A phenylalanine near the end of the target chain is the landmark of this site, with five side chains of the starting nanobody gathered around it. The target is a bacterial transposon-transfer assisting protein, or possibly one domain of it. Every structure and effect on binding described here is predicted by a model, not measured.

Target sequence: MSRFTVEETNLMCIYNVGSRTDLLSELSAMQKHLQSDETELLDLTKSVIDKLTDMNDTEFESISDELIGDFELIE

Starting nanobody: QLQLVESGGGLVQAGGSMRLSCAASGFISSYLMGWHRQAPGKQRELVAKIFVGATDYDDSVKGRFTISRDNTKNTVYLQMNSLKVEDTAVYYCAALLVLSTSNEIYWGQGTQVTVSS

Computed backbone of the complex, before any changes:
């Protein structure tokens, strides 16, 4: 079961460094690189940050194995 | 349909440097962009990838290769320094749209890099 959409999971896979708080920090830093006209990516990023903020570290650890996979999915 | 065209490959001496370019037909800001390579008789492997504020590299190229992008030119670069004969391969630009559930990867035609000793 996933609390996150596929797109949200893809975003988390890109920035995940092992912990919920570190992932939040990475996403918050990346937000500053987004242009104001990138509304879909801004909305996606805010949604992920809000969901991560609303969960605790134990909940995050339970899904962290699902955050494997990225650019190398096609072989 | 995003189209990708690589350039900048060629022959280079071991220890030398080379910069590859990947020109995209559209905006790349929402794409996870990357460089892959395929040496003769080997499987294609990820070399480097970049998305908003994040880069990652295969261990074999860390400290020698740098991926970067210029969104205003819809172009991704791979700066390759301290080249080794083992880096000889066809290098491919790749793109994955982050805002899509399809996980389809768009590929360029490839550019040959040959490192001579």

Residues are numbered sequentially along each chain, not by an antibody scheme, and all substitutions are in the binder. The landmark is target Phe71, surrounded by binder Leu32, Leu46, Ala94, Leu96 and Ile105. Binder Phe51, Val52 and Leu99 cover a second, largely hydrophobic patch.

## Variant 1

Phenylalanine 51 to valine with alanine 95 to valine gives impaired binding in the model. Binder Phe51, in CDR2, rests against target Leu11, Ile14, Tyr15 and Leu41, while Ala95 in CDR3 only grazes target Phe71. No reliable pose emerges, but valine is probably too short to replace the ring.

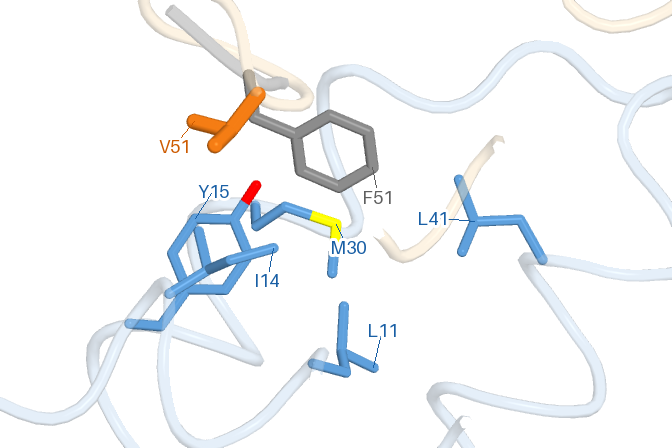
Phenylalanine 51 to valine near target Leu11, Ile14, Tyr15 and Leu41, with the old side chain gray, the new one orange and target residues blue. These views use one predicted model apiece and draw its polar contacts as dashes; a bond that most other predictions lack is treated as absent in the text.

## Variant 2

Leucine 32 to glutamate with alanine 94 to leucine is predicted to destabilize the complex. Both original residues, in CDR1 and CDR3 respectively, contact target Phe71. The variant cannot be placed confidently; a charge beside the ring or crowding by leucine could be responsible.

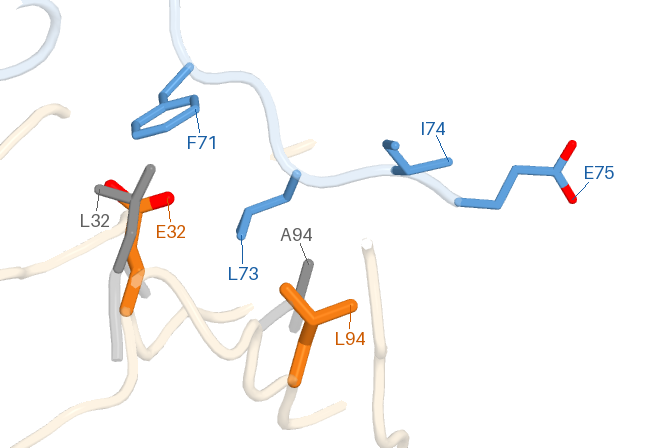
Leucine 32 to glutamate and alanine 94 to leucine near target Phe71 and Leu73.

## Variant 3

With leucine 32 to isoleucine and serine 100 to alanine, the nanobody is expected to associate less readily. Isoleucine moves a branch point beside target Phe71, and alanine removes a CDR3 hydroxyl near target Glu7 and Asn10. Without a dependable pose, the cause stays open.

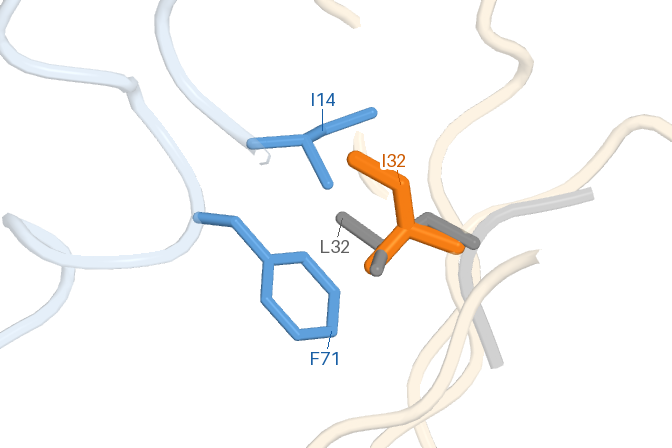
Leucine 32 to isoleucine near target Ile14 and Phe71.

## Variant 4

If phenylalanine 51 to leucine and leucine 99 to valine are made, binding is likely to be much poorer. Binder Leu99, in CDR3, lies against target Glu40, Leu41 and Leu44, sharing Leu41 with binder Phe51. The new pose is uncertain, but shrinking both side chains plausibly leaves this patch underfilled.

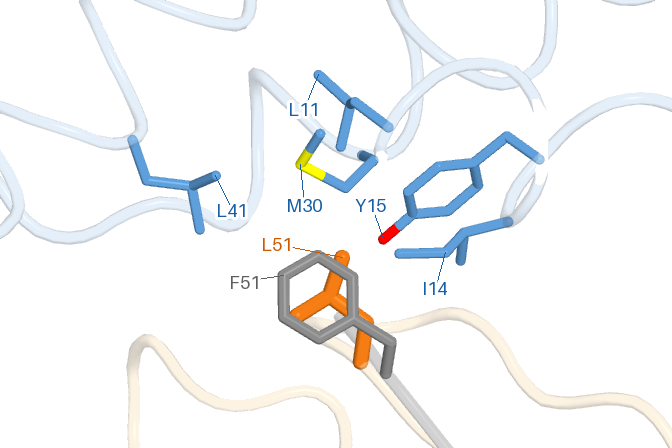
Phenylalanine 51 to leucine near target Leu11, Ile14, Tyr15 and Leu41.

## Variant 5

Leucine 32 to isoleucine with lysine 49 to serine hurts predicted binding badly. Binder Lys49, in CDR2, only brushes target Phe71, and the variant has no trustworthy pose. The loss exceeds that of variant 3, which shares the isoleucine, hinting that the lysine matters more than its light contact suggests.

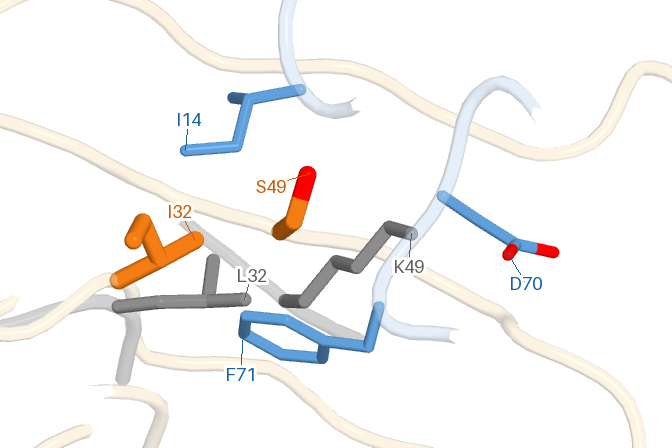
Leucine 32 to isoleucine and lysine 49 to serine near target Ile14, Asp70 and Phe71.

## Variant 6

The variant with phenylalanine 51 to valine and leucine 96 to phenylalanine is predicted to bind less tightly. Binder Leu96, in CDR3, touches target Phe71, where a second ring might stack. No convincing pose supports that idea, and both variants with valine at position 51 lose ground.

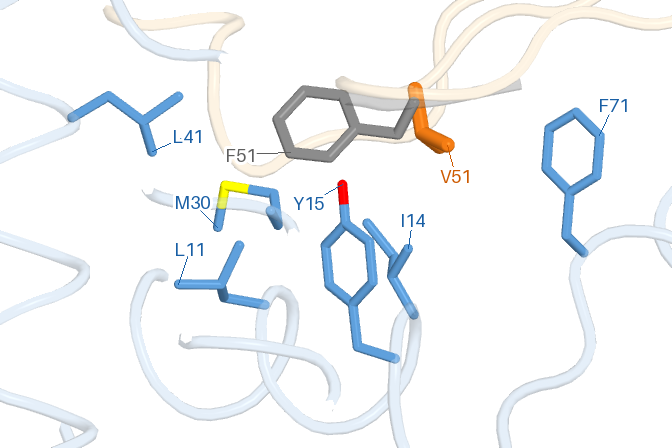
Phenylalanine 51 to valine near target Leu11, Ile14, Tyr15 and Leu41.

## Variant 7

For leucine 99 to arginine with threonine 101 to leucine, the model gives severely impaired binding. Binder Thr101, in CDR3, sits against target Val6. Arginine could in principle pair with target Glu40, but its charge may suit the neighboring Leu41 and Leu44 poorly. The pose is too uncertain to check.

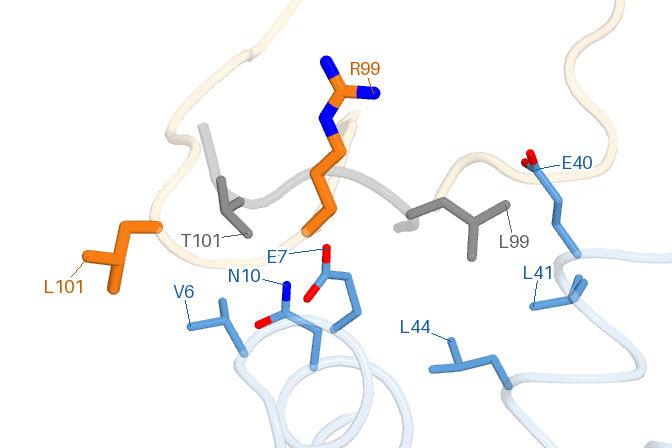
Leucine 99 to arginine and threonine 101 to leucine, overlaid on the earlier pose, near target Val6, Glu40 and Leu41.

## Variant 8

Leucine 32 to tryptophan with valine 52 to tryptophan greatly destabilizes the modelled complex. Binder Val52, in CDR2, contacts target Met30, His33 and Leu34 and makes a backbone hydrogen bond to target Tyr15. No clear pose remains, perhaps because one or both large rings cannot fit.

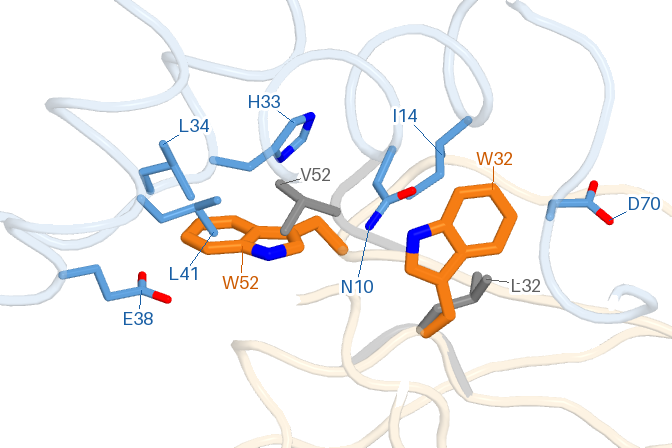
Leucine 32 and valine 52 to tryptophan, overlaid on the earlier pose, near target Ile14, His33 and Leu34.

## Variant 9

With leucine 32 to threonine and lysine 49 to phenylalanine, the nanobody is expected to associate far less readily. Threonine offers target Phe71 less hydrophobic surface, and phenylalanine removes a positive charge. Either could matter, as the pose is unresolved. The starting nanobody remains the best design so far.

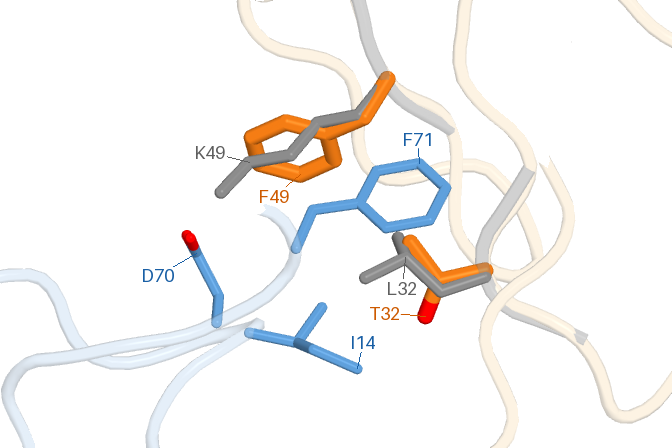
Leucine 32 to threonine and lysine 49 to phenylalanine, overlaid on the earlier pose, near target Ile14, Asp70 and Phe71.

## Variant 10

If leucine 97 to aspartate and asparagine 103 to glycine are made, predicted binding is much better. In CDR3, Leu97 has no steady target contact, whereas aspartate lightly touches target Asn10; glycine gives up a similarly faint touch.

The larger changes lie elsewhere. Binder Val98 gains a backbone hydrogen bond to target Asn10 and binder Thr101 meets target Glu7, although binder Asp56 nears the like-charged target Glu72. The loop may settle into a better shape, but neither substitution can be credited alone. Both are carried forward.

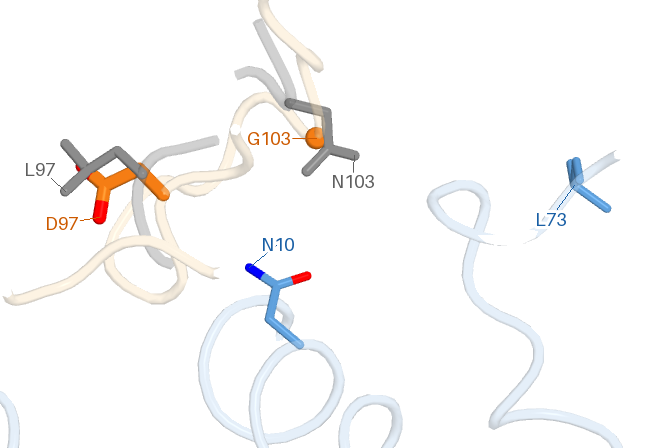
Leucine 97 to aspartate and asparagine 103 to glycine, with target Asn10 and Leu73.

## Variant 11

Glycine 34 to tyrosine with lysine 49 to threonine sharply hurts computed binding. In the best design so far, binder Lys49 forms a salt bridge with target Glu72 and a hydrogen bond to the backbone of target Ile14. No reliable pose results, but threonine cannot supply that bridge, and tyrosine in CDR1 may crowd target Phe71.

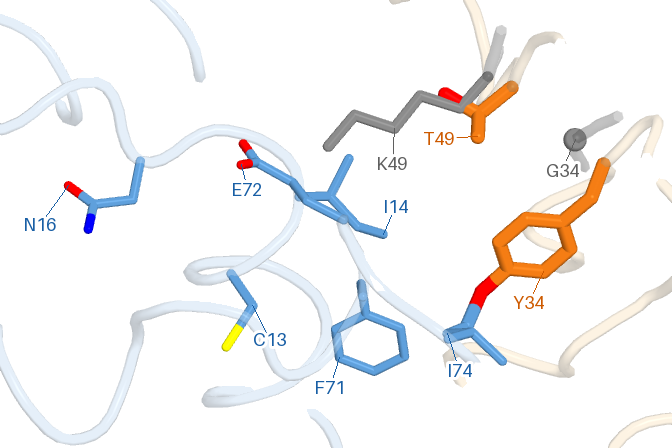
Glycine 34 to tyrosine and lysine 49 to threonine near target Ile14, Phe71 and Glu72.

## Variant 12

The variant with serine 30 to methionine and glycine 34 to histidine is expected to bind less tightly. Methionine loosens a CDR1 contact with target Leu41, while histidine reaches target Leu73. The pose shifts, and binder framework residues His36 and Leu46 lose target Phe71, which probably outweighs the contacts gained.

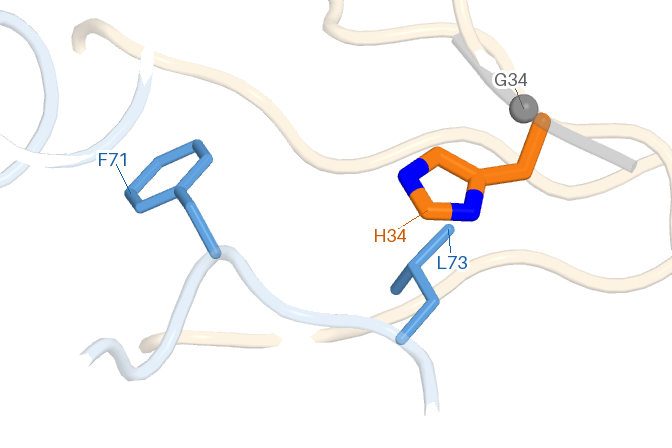
Glycine 34 to histidine near target Phe71 and Leu73.

## Variant 13

Serine 29 to lysine with valine 52 to leucine gives impaired binding in the model. The CDR1 lysine turns a faint contact with target Glu38 into a salt bridge, but leucine keeps only target Met30, losing His33 and Leu34. The new charge pair apparently cannot repay the lost packing.

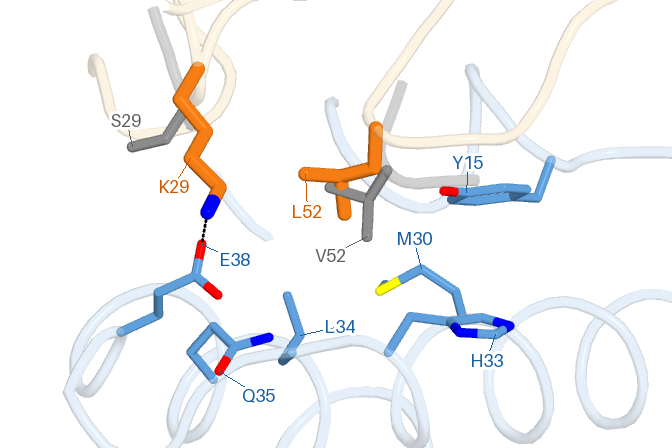
Serine 29 to lysine and valine 52 to leucine near target Met30, His33, Leu34 and Glu38.

## Variant 14

Methionine 33 to threonine with isoleucine 105 to leucine leaves the predicted stability of the complex about unchanged. Binder position 33 still only skims target Phe71, and leucine in CDR3 covers target Asp70 and Phe71 as isoleucine does. Neither substitution is kept.

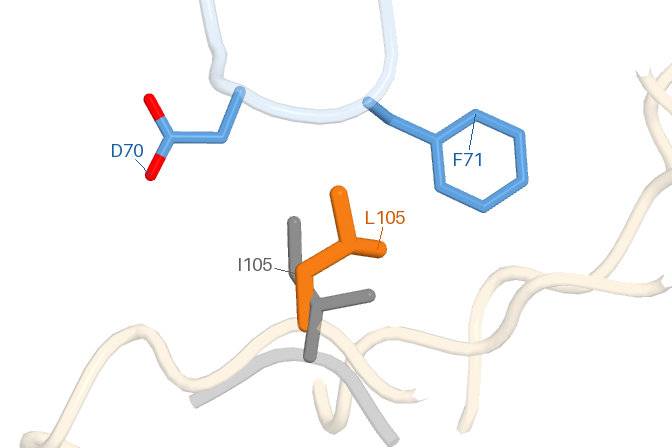
Isoleucine 105 to leucine near target Asp70 and Phe71.

## Variant 15

With glycine 53 to alanine and threonine 101 to serine, the nanobody is predicted to associate more readily. Alanine in CDR2 meets target His33, where glycine has no steady contact, while serine eases away from target Glu7. The added methyl group may explain the gain, though it is not tested alone. Both substitutions join the best design so far.

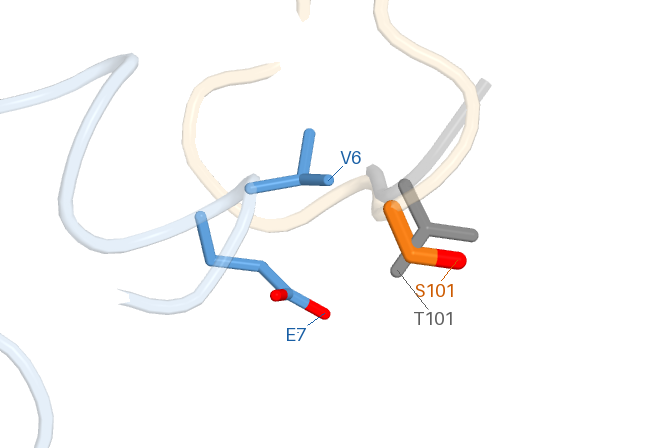
Threonine 101 to serine near target Val6 and Glu7.

## Variant 16

If phenylalanine 51 to leucine and aspartate 97 to serine are made, binding is expected to be far poorer. Leucine keeps target Ile14 and gains Tyr15, but loses Leu11, Met30 and Leu41. Serine grazes target Phe71 instead of Asn10, and binder His36 and Lys49 lose their hydrogen bonds to the target backbone. Again, a smaller residue seems unable to replace the ring.

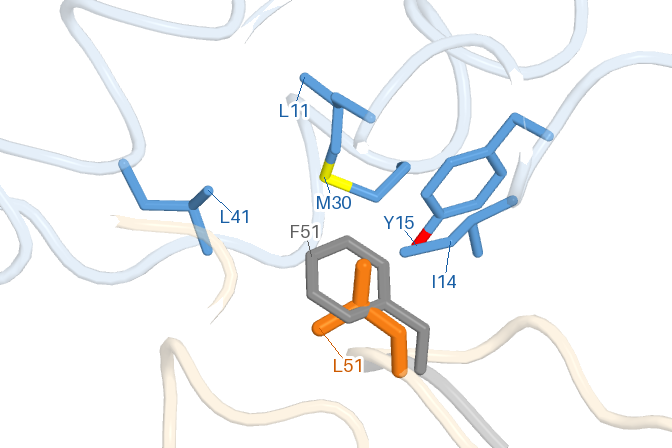
Phenylalanine 51 to leucine near target Leu11, Ile14, Tyr15, Met30 and Leu41.

## Variant 17

Glycine 34 to arginine with serine 100 to arginine greatly hurts modelled binding. Binder Arg34 hydrogen bonds to the backbone of target Asp70, but position 100 loses its backbone hydrogen bond to target Asn10. The pose shifts and binder His36 again leaves target Phe71, suggesting that bulk at position 34 displaces the framework.

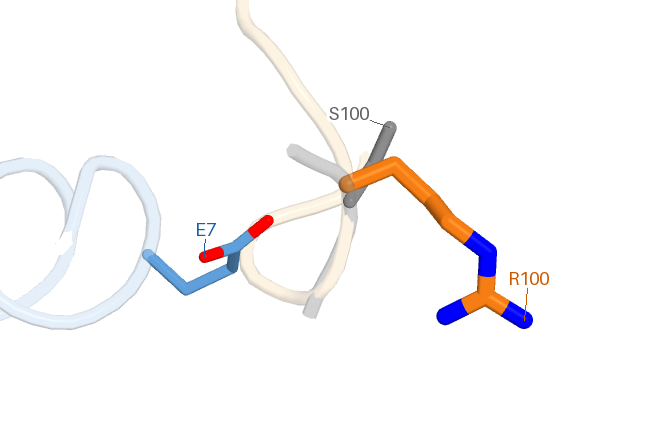
Serine 100 to arginine near target Glu7.

## Variant 18

The variant with methionine 33 to valine and valine 98 to asparagine is predicted to bind far less tightly. Binder Met33 hardly contacts the target, whereas Val98 lies against target Leu11 and makes a backbone hydrogen bond to Asn10. A polar amide probably suits that spot poorly, though no firm pose confirms it.

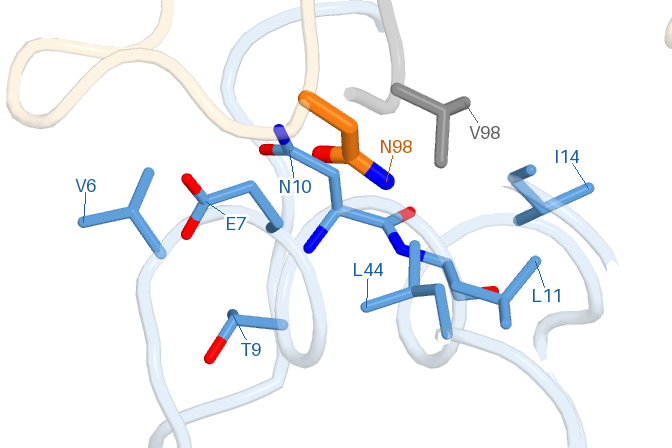
Valine 98 to asparagine, overlaid on the earlier pose, near target Asn10, Leu11 and Ile14.

## What the target favors

The best design overall is variant 15, carrying glycine 53 to alanine, leucine 97 to aspartate, threonine 101 to serine and asparagine 103 to glycine. Its predicted binding is far better than that of the starting nanobody, and its interface is modelled with moderate confidence.

Final nanobody: QLQLVESGGGLVQAGGSMRLSCAASGFISSYLMGWHRQAPGKQRELVAKIFVAATDYDDSVKGRFTISRDNTKNTVYLQMNSLKVEDTAVYYCAALDVLSSSGEIYWGQGTQVTVSS

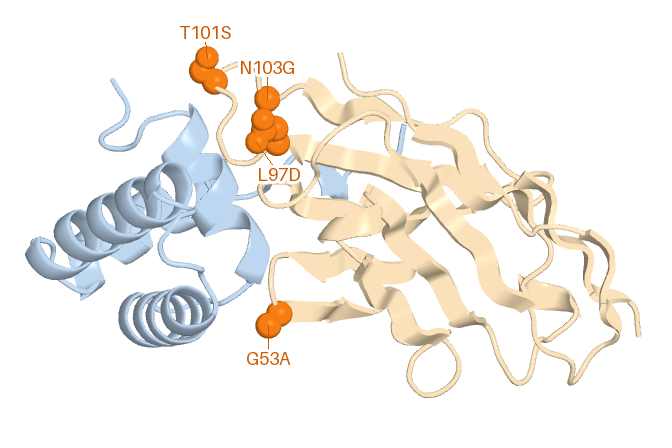
The whole final complex, with the target pale blue, the binder pale orange and the substituted side chains as orange spheres.

The predictions favor a hydrophobic cradle for target Phe71, built from binder Leu32, Leu46, Ala94, Leu96 and isoleucine or leucine at 105, with His36 bonding to the target backbone. On the second patch they favor an aromatic ring at binder position 51, compact residues at 52 and 53, and aliphatic side chains at 98 and 99. Polar anchors come from binder Lys49, paired with target Glu72, and from backbone hydrogen bonds between binder positions 98 and 100 and target Asn10.

The predictions disfavor replacing binder Leu32 or Lys49, shrinking Phe51, adding bulk at 34 or 52, and putting polar groups at 98 or 99. Because every substitution comes paired with another, these preferences are inferences. Both gains come from keeping the central side chains and adjusting the loop residues around them.